The target is an Acinetobacter protein containing a CdiI immunity domain, and the sequence used here may be only part of it. Its binding site is a patch of helices and loops, with aromatic side chains next to acidic and polar ones.

Target sequence: MIKPTKIIVKTYSQRHITASAIHALAQRFNLLYDHFMQDWEYEVADPNRIDEFIDAYLSNELNEDEKFALMETILQSFEESSKTLDSDQQWNTILQLLEDNLDIHATTICYWACGNSAYTLCWRITPDLRKIKLRNHLKITPK

Starting binder, a 65-residue miniprotein: QFEFIFSLSPDESPEELKKKLEKFIEENKVSPKEFHEILREIRKTFPSEEFYEVFREVKFKYFIQ

Folding the sequences together gives this model.
């Protein structure tokens, strides 16, 4: 039996944070507004609000740009947390959301996958994101 | 790391900032994690949309592969 190995590269345009997504999320989560544009999606990360962020993501009330921005905040929140990732059910939910929505999150996955750098130079979430990037053969084109 | 940030003038043009940032990344072999922290601080100094495109282009060139 011939069983050809097919590697399907999944190519996505680079996605970026939008001002409208920041404003919508700041309003939704009652975040400080006057520094939001200057601090971007990572400044509002909060390990104590991960439940709230995930619930909002799963609500189906957010558009794609808002989901993109919120996922960046969620990943930063996990990185800043003391959670043990291997057994965390919320972390496993996030990994599934990332891989199930590559059209939204491919840029994010590739960034946090930290290229080919040794893990000691990267984030503690990097190993799981690099696995997703590699198993999906992700490529990002500039936009 | 933060020394580069303090060397920047708020009056930098987007093209001047891009050149300085690329030179710094290349000369210092800036890691993705180091870039992440530098970018979070630089955005406070350069919040307008014209600089956002610089950050997106540099991020893509060096850190999204």
């Amino acid at each position: 039996m011939i069983k050809p190995t097919k590697i399907i590269v999944k190519t996505y345009s680079q996605r970026h944070i939008t001002a409208s997504a920041i404003h919508a999320l700041a309003q939704r989560f009652n975040l400080l507004y006057d520094h939001f544009m200057q601090d971007w999606e990572y400044e509002v990360a909060d390990p104590n609000r991960i439940d709230e962020f995930i619930d909002a993501y799963l609500s189906n009330e957010l558009n794609e740009d808002e989901k993109f921005a919120l996922m960046e905040t969620i990943l930063q929140s996990f990185e800043e947390s003391s959670k043990t990732l291997d057994s965390d059910q919320q972390w496993n939910t996030i990994l599934q959301l990332l891989e199930d929505n590559l059209d939204i999150h491919a840029t994010t996955i590739c960034y946090w996958a930290c290229g080919n750098s040794a893990y000691t130079l990267c984030w503690r979430i990097t190993p799981d994101l690099r696995k997703i990037k590699l198993r999906n053969h992700l490529k990002i084109t500039p936009k | 790391q933060f020394e580069f940030i303090f060397s920047l003038s708020p009056d930098e043009s987007p093209e001047e900032l891009k050149k300085k940032l690329e030179k710094f990344i290349e000369e210092n072999k800036v890691s993705p994690k180091e870039f992440h922290e530098i970018l979070r601080e630089i955005r406070k100094t350069f919040p307008s949309e014209e600089f956002y495109e610089v950050f997106r282009e540099v991020k893509f060139k060096y850190f999204i592969q």

All structures and binding effects here are computed, not measured, and may be mistaken. The binder faces the site with its third and fourth helices and adjoining loops. Each mutant is compared with the parent sequence, meaning the best design so far.

The first mutant carries P32I, R40I and I64N. In the binder, Pro32 rests on target Cys114 and Trp123, Arg40 touches target Tyr42 and forms a salt bridge with Glu43, and Ile64 lies against target Tyr111 and Ile140. With these replacements, the binder is predicted to grip the target worse. Ile32 adds contact with target Tyr111, but Ile40 cannot form a salt bridge, and polar Asn64 only grazes its hydrophobic neighbors. Either loss could contribute.

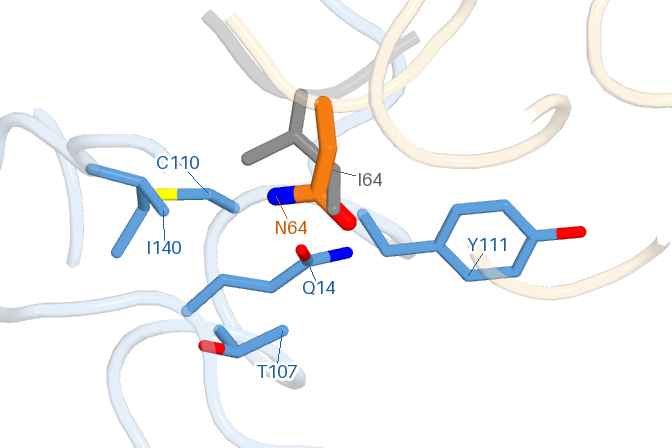
I64N near target Thr107, Tyr111 and Ile140, with the old side chain gray, the new one orange and target residues blue. Only one of the repeated predictions is pictured each time, with dashes for its possible hydrogen bonds; the text counts only contacts that most of the models share.

Y52S replaces a fourth-helix tyrosine that has no steady target contact. Think of it as a neutral edit for predicted binding. Ser52 hydrogen-bonds to target Gln38, perhaps gaining little because water is an equally good partner.

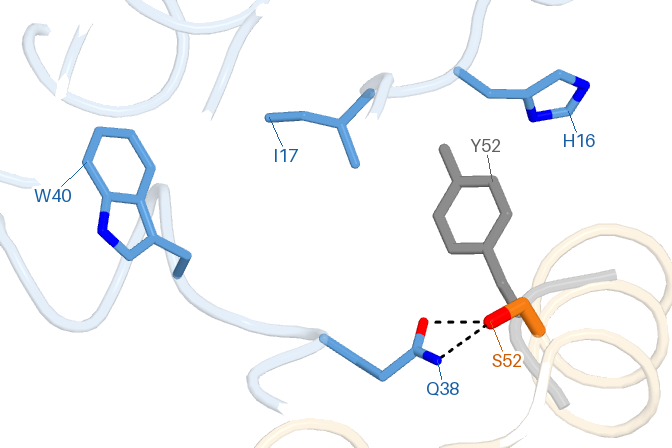
Y52S near target Ile17 and Gln38.

Next come K33E, Y52N and R56M. Binder Lys33 lies along target Leu121, Cys122 and Trp123, Tyr52 has no steady partner, and Arg56 touches target His16. If the binder undergoes these replacements, its complex is expected to form far less readily. No reliable binding arrangement emerges, so contacts cannot explain the result.

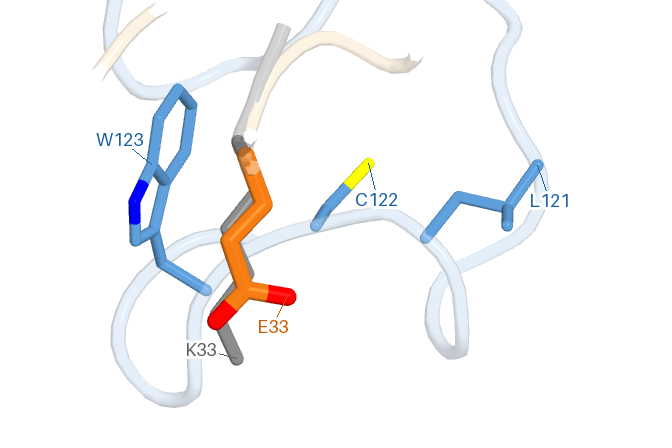
K33E near target Leu121, Cys122 and Trp123.

Consider H36L, K44Q and F60Y. Binder His36 nestles among target Tyr42, Tyr111, Trp112 and Trp123, hydrogen-bonding to Gln76 and Tyr111. Binder Lys44 skims target Asp39 and Glu43, while Phe60 touches target Gln14 and residues 140 to 142. The computed call is no real difference. The binder shifts, Leu36 meets target Asp39 and Tyr42, and Gln44 makes little contact. New hydrogen bonds, from Tyr60 and binder Ser31 to the backbones of target Arg15 and Leu121 respectively, may offset the lost histidine network.

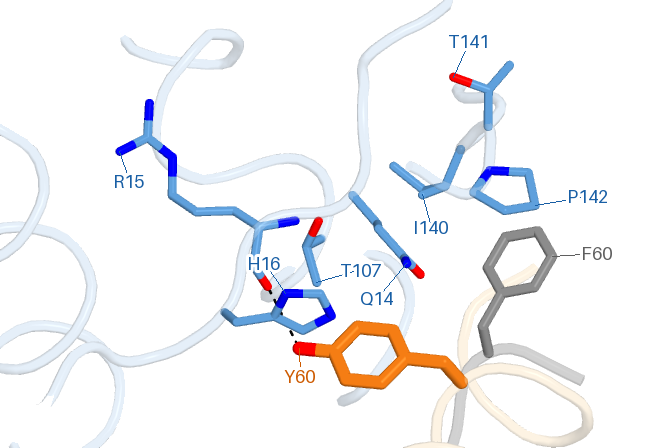
F60Y near target Gln14, Arg15, His16 and Thr107.

K33Y, R40T and Y52F replace the lysine along target residues 121 to 123, the arginine paired with target Glu43, and the unengaged tyrosine. Placed in the parent sequence, they seem unfavorable to predicted binding. Tyr33 retains only target Trp123, Thr40 hydrogen-bonds to target Asp39, and Phe52 touches target Gln38. The reduced contact at position 33 is one plausible cost.

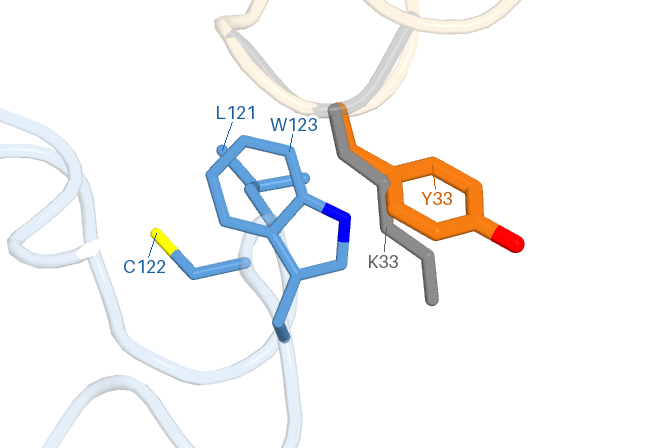
K33Y beside target Leu121, Cys122 and Trp123.

R40Y alone replaces the arginine that contacts target Tyr42 and Glu43. Swapped into the parent sequence, it leaves modelled binding essentially unaltered. Tyr40 lies against target Asp39 and Glu43, with a backbone hydrogen bond to Asp39, which also gains a salt bridge from binder Arg43. The original salt bridge therefore appears replaceable.

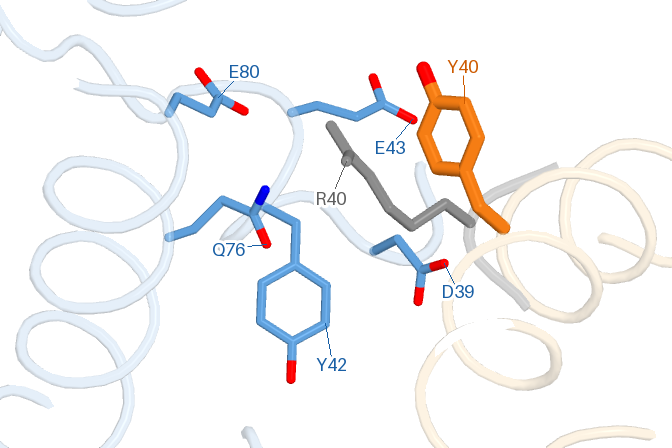
R40Y near target Asp39, Tyr42 and Glu43.

Now take K33I, F35V and H36M. Binder Lys33 and His36 both contact target Trp123 and its surroundings, whereas Phe35 just brushes target Tyr111. With these replacements, the binder is predicted to grip much worse. The model finds no dependable placement. Disturbing neighboring contacts together may be responsible, but the effects cannot be separated.

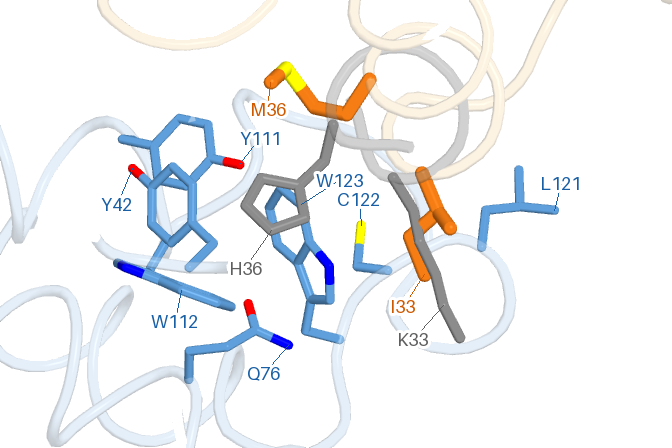
H36M and K33I near target Gln76, Tyr111, Trp112 and Trp123.

The next mutant combines R40H, R43K and Y52Q. Binder Arg40 pairs with target Glu43, Arg43 touches target Gln38 and pairs with Glu41, and Tyr52 lacks a steady contact. Think of this set as neutral for computed binding. His40 hydrogen-bonds to target Asp39, Lys43 forms a salt bridge with that aspartate and bonds to the target's Gln38 backbone, and Gln52 touches Gln38. Old and new polar contacts apparently balance.

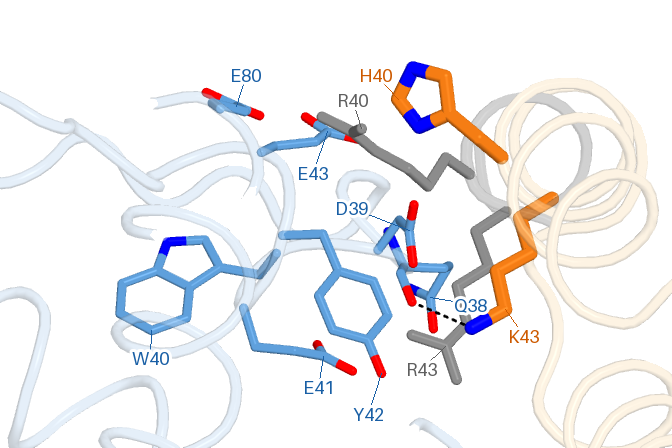
R40H and R43K near target Gln38, Asp39, Glu41 and Glu43.

F35I, H36F and F63W all replace residues near target Tyr111: binder Phe35 grazes it, His36 hydrogen-bonds to it within the aromatic cluster, and Phe63 leans on it. After these replacements, the complex is expected to form less readily. The binder shifts, and Trp63 keeps target Tyr111 while Ile35 and binder Lys59 lose it. Phe36 contacts only target Asp39 and Tyr42, suggesting that a ring without hydrogen-bonding atoms cannot reproduce histidine's fit.

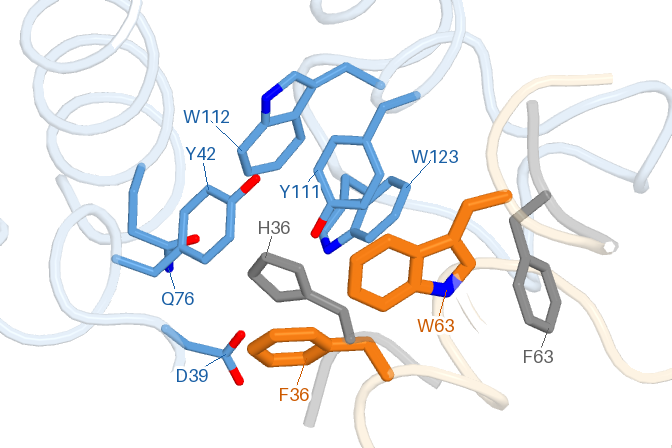
H36F and F63W near target Tyr42, Gln76, Tyr111 and Trp123.

Consider R43K, S48G and I64V. Binder Arg43 contacts target Gln38 and Glu41, Ser48 has no steady partner, and Ile64 touches target Tyr111 and Ile140. The predicted call is better. Lys43 forms salt bridges with target Asp39 and Glu43, and Val64 adds target Thr107. The backbones of Gly48 and binder Phe46 hydrogen-bond to target Gln38, perhaps because glycine lets the loop adjust. No replacement can take sole credit, and all three enter the parent sequence.

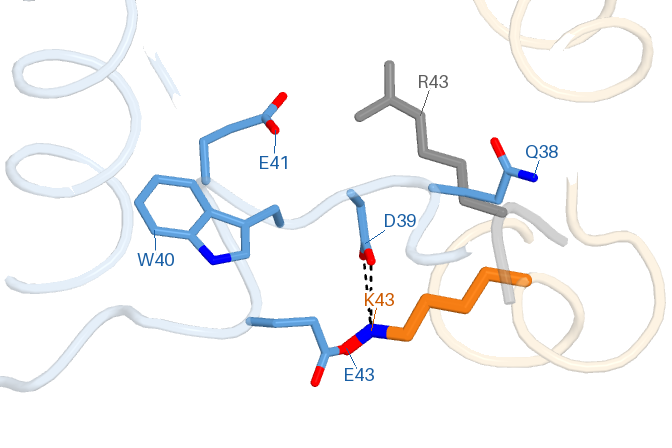
R43K near target Gln38, Asp39, Glu41 and Glu43.

K33H, F55N and E57R follow. Binder Lys33 lies along target residues 121 to 123, Phe55 now touches target Gln38, and Glu57 has no steady contact. In the new parent sequence, they seem highly unfavorable to modelled binding. No trustworthy complex is predicted, leaving the cause unresolved, though position 33 is again involved.

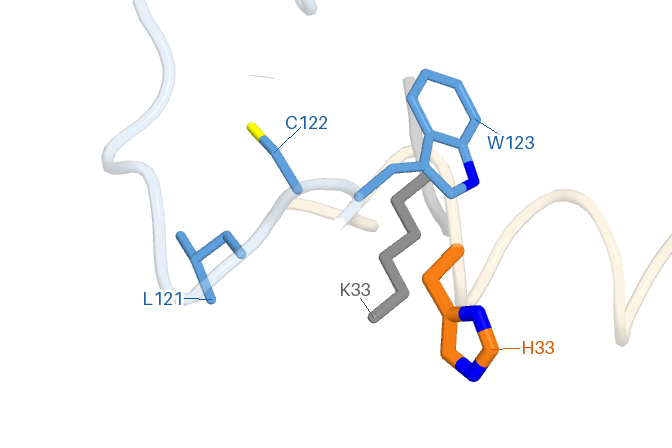
K33H near target Leu121, Cys122 and Trp123.

R40H now appears alone, replacing an arginine that in this parent pairs with target Glu80. Swapped in, it boosts predicted binding and is kept. His40 hydrogen-bonds to target Asp39, although binder Val64 loses some contacts. A compact polar ring may suit this acidic edge, but Thr40 made a bond to the same residue in a weaker-ranked mutant, and R40H was earlier part of a neutral one. Context probably matters.

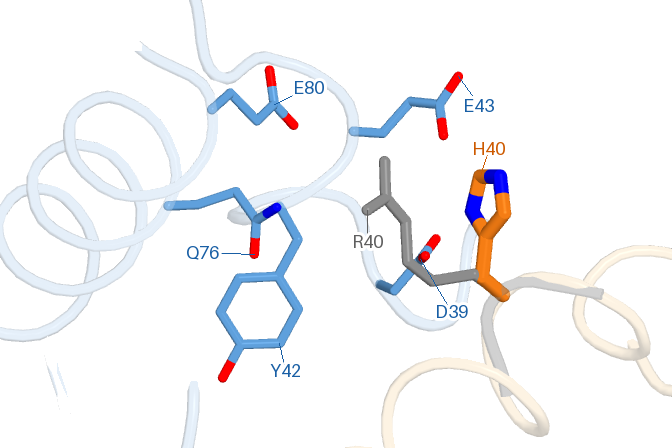
R40H near target Asp39, Glu43 and Glu80.

Next are P32A, P47V and Y52L. Binder Pro32 touches target Cys114 and Trp123, Pro47 touches target Phe36, and Tyr52 now hydrogen-bonds to the backbone of target Ile17. With these replacements, the binder is predicted to grip better, and all are carried forward. Ala32 and binder Phe35 settle against target Tyr111, while Val47 and Leu52 both reach target Gln38. Closer packing in both regions may outweigh the polar contacts lost, including the salt bridge from binder Lys43 to target Glu43.

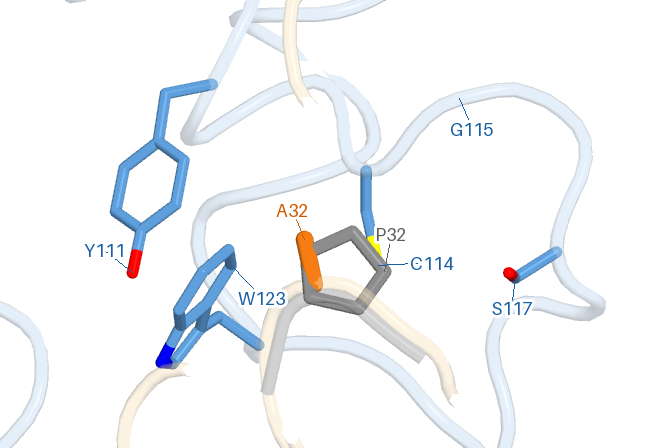
P32A near target Tyr111, Cys114 and Trp123.

Take K33R, F55L and F63L. Binder Lys33 contacts target residues 121 to 123, Phe55 now barely reaches target Gln38, and Phe63 rests on target Tyr111. Think of this set as a large downgrade to predicted binding. Arg33 hydrogen-bonds to the target backbone at Thr120 and Cys122 but leaves Leu121, and Leu55 has no steady contact. Leu63 keeps target Tyr111, which binder Ala32 and Phe35 lose. Preserving charge is evidently not enough here, possibly because the third helix sits less snugly.

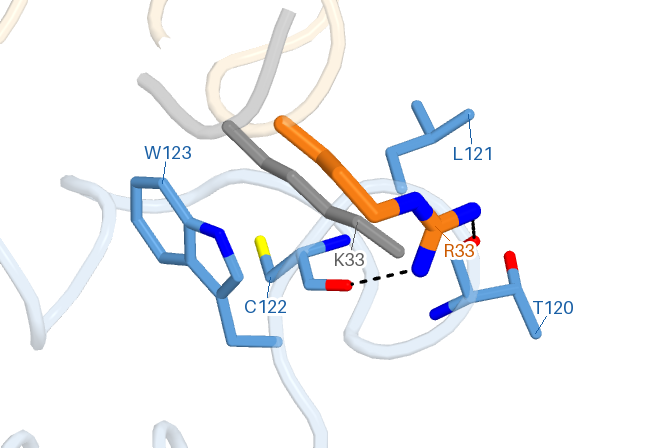
K33R near target Thr120, Leu121, Cys122 and Trp123.

S31Y, K33Y and Q65W come next. Binder Ser31 hydrogen-bonds to the backbone of target Leu121, Lys33 lies alongside, and the Gln65 backbone bonds to target Lys133. If the binder undergoes these replacements, its complex is expected to form much less readily. Trp65 retains its backbone bond, but Tyr31 loses its hydrogen bond and Tyr33 loses target Cys122. Binder Ala32 and Phe35 leave target Tyr111, suggesting that the bulky rings crowd this corner.

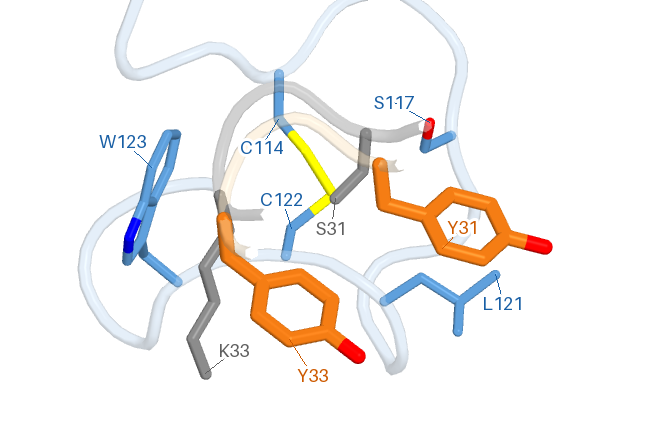
K33Y and S31Y near target Leu121, Cys122 and Trp123.

Consider S31A, H36Y and L52V. Binder Ser31 bonds to target Leu121, His36 occupies the target's aromatic cluster, and Leu52 touches target Gln38. The computed call is worse. Ala31 lacks the bonding hydroxyl, Val52 hardly reaches Gln38, and Tyr36 contacts only target Asp39 and Tyr42. Tyrosine can hydrogen-bond, but may be too long to use histidine's partners.

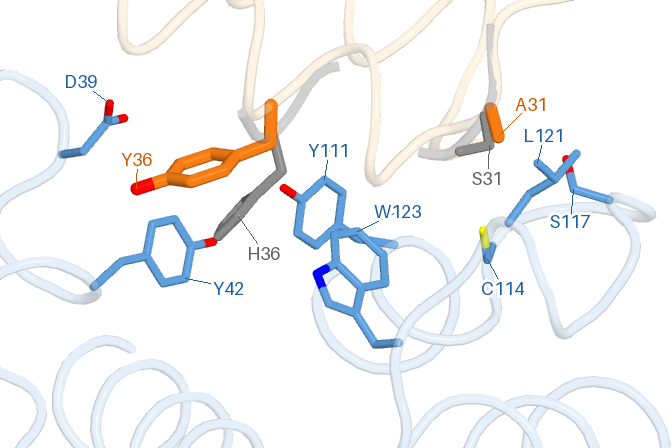
H36Y and S31A near target Asp39, Tyr42, Tyr111 and Leu121.

H36F, G48N and F63Y replace the histidine bonded to target Gln76 and Tyr111, the glycine whose backbone bonds to target Gln38, and the phenylalanine against target Tyr111. In the parent sequence, they seem strongly unfavorable to predicted binding. Phe36 again meets only target Asp39 and Tyr42, Asn48 has no steady contact, and Tyr63 merely brushes target Cys110 and Tyr111. Loosening both regions at once probably accounts for the size of the loss.

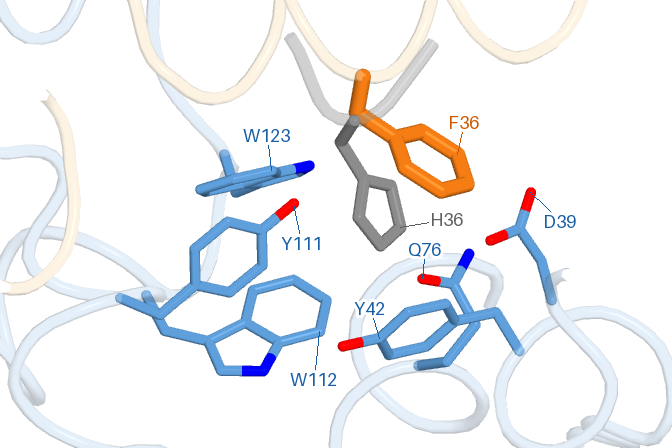
H36F near target Tyr42, Gln76, Tyr111 and Trp123.

The best design overall carries P32A, R40H, R43K, P47V, S48G, Y52L and I64V. It is predicted to bind far better than the starting binder, with a confidently modelled interface.

Final sequence: QFEFIFSLSPDESPEELKKKLEKFIEENKVSAKEFHEILHEIKKTFVGEEFLEVFREVKFKYFVQ

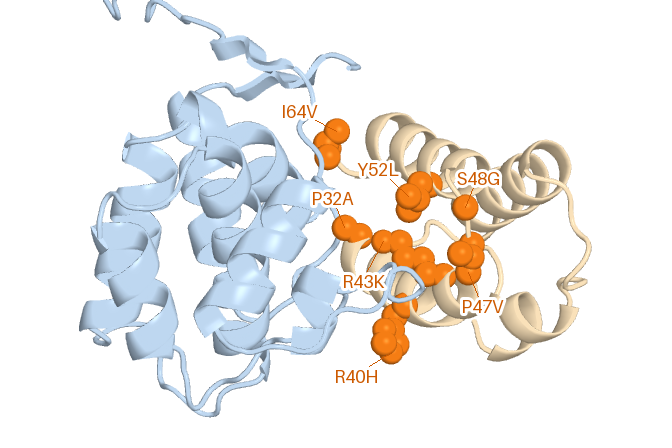
The whole final complex, with the target pale blue, the binder pale orange and side chains that differ from the start as orange spheres.

What does this target want? At its aromatic cluster around Tyr111 and Trp123, the predictions favor binder His36, which both packs and hydrogen-bonds, and Lys33, whose slender chain follows target residues 121 to 123. Every mutant replacing Lys33 fares worse. Replacing His36 loses its hydrogen bonds wherever a complex can be modelled, and is at best neutral. Neither was changed alone, so these preferences are inferences. Nearby, the predictions favor Ser31 for its hydroxyl, a small Ala32, and Phe35, Phe63 and a hydrophobic Val64 against target Tyr111. Binder Phe60 covers target residues 140 to 142.

Around target Gln38 and Asp39, the predictions favor a hydrogen-bonding His40 and a positive Lys43 in the binder, with glycine at 48 for backbone contact and aliphatic side chains at 47 and 52. Only His40 shows its benefit in isolation. The predictions argue against bulky rings at binder positions 31 and 33, phenylalanine or tyrosine at 36, asparagine at 48 or 64, and combinations that pull the third helix off target Tyr111.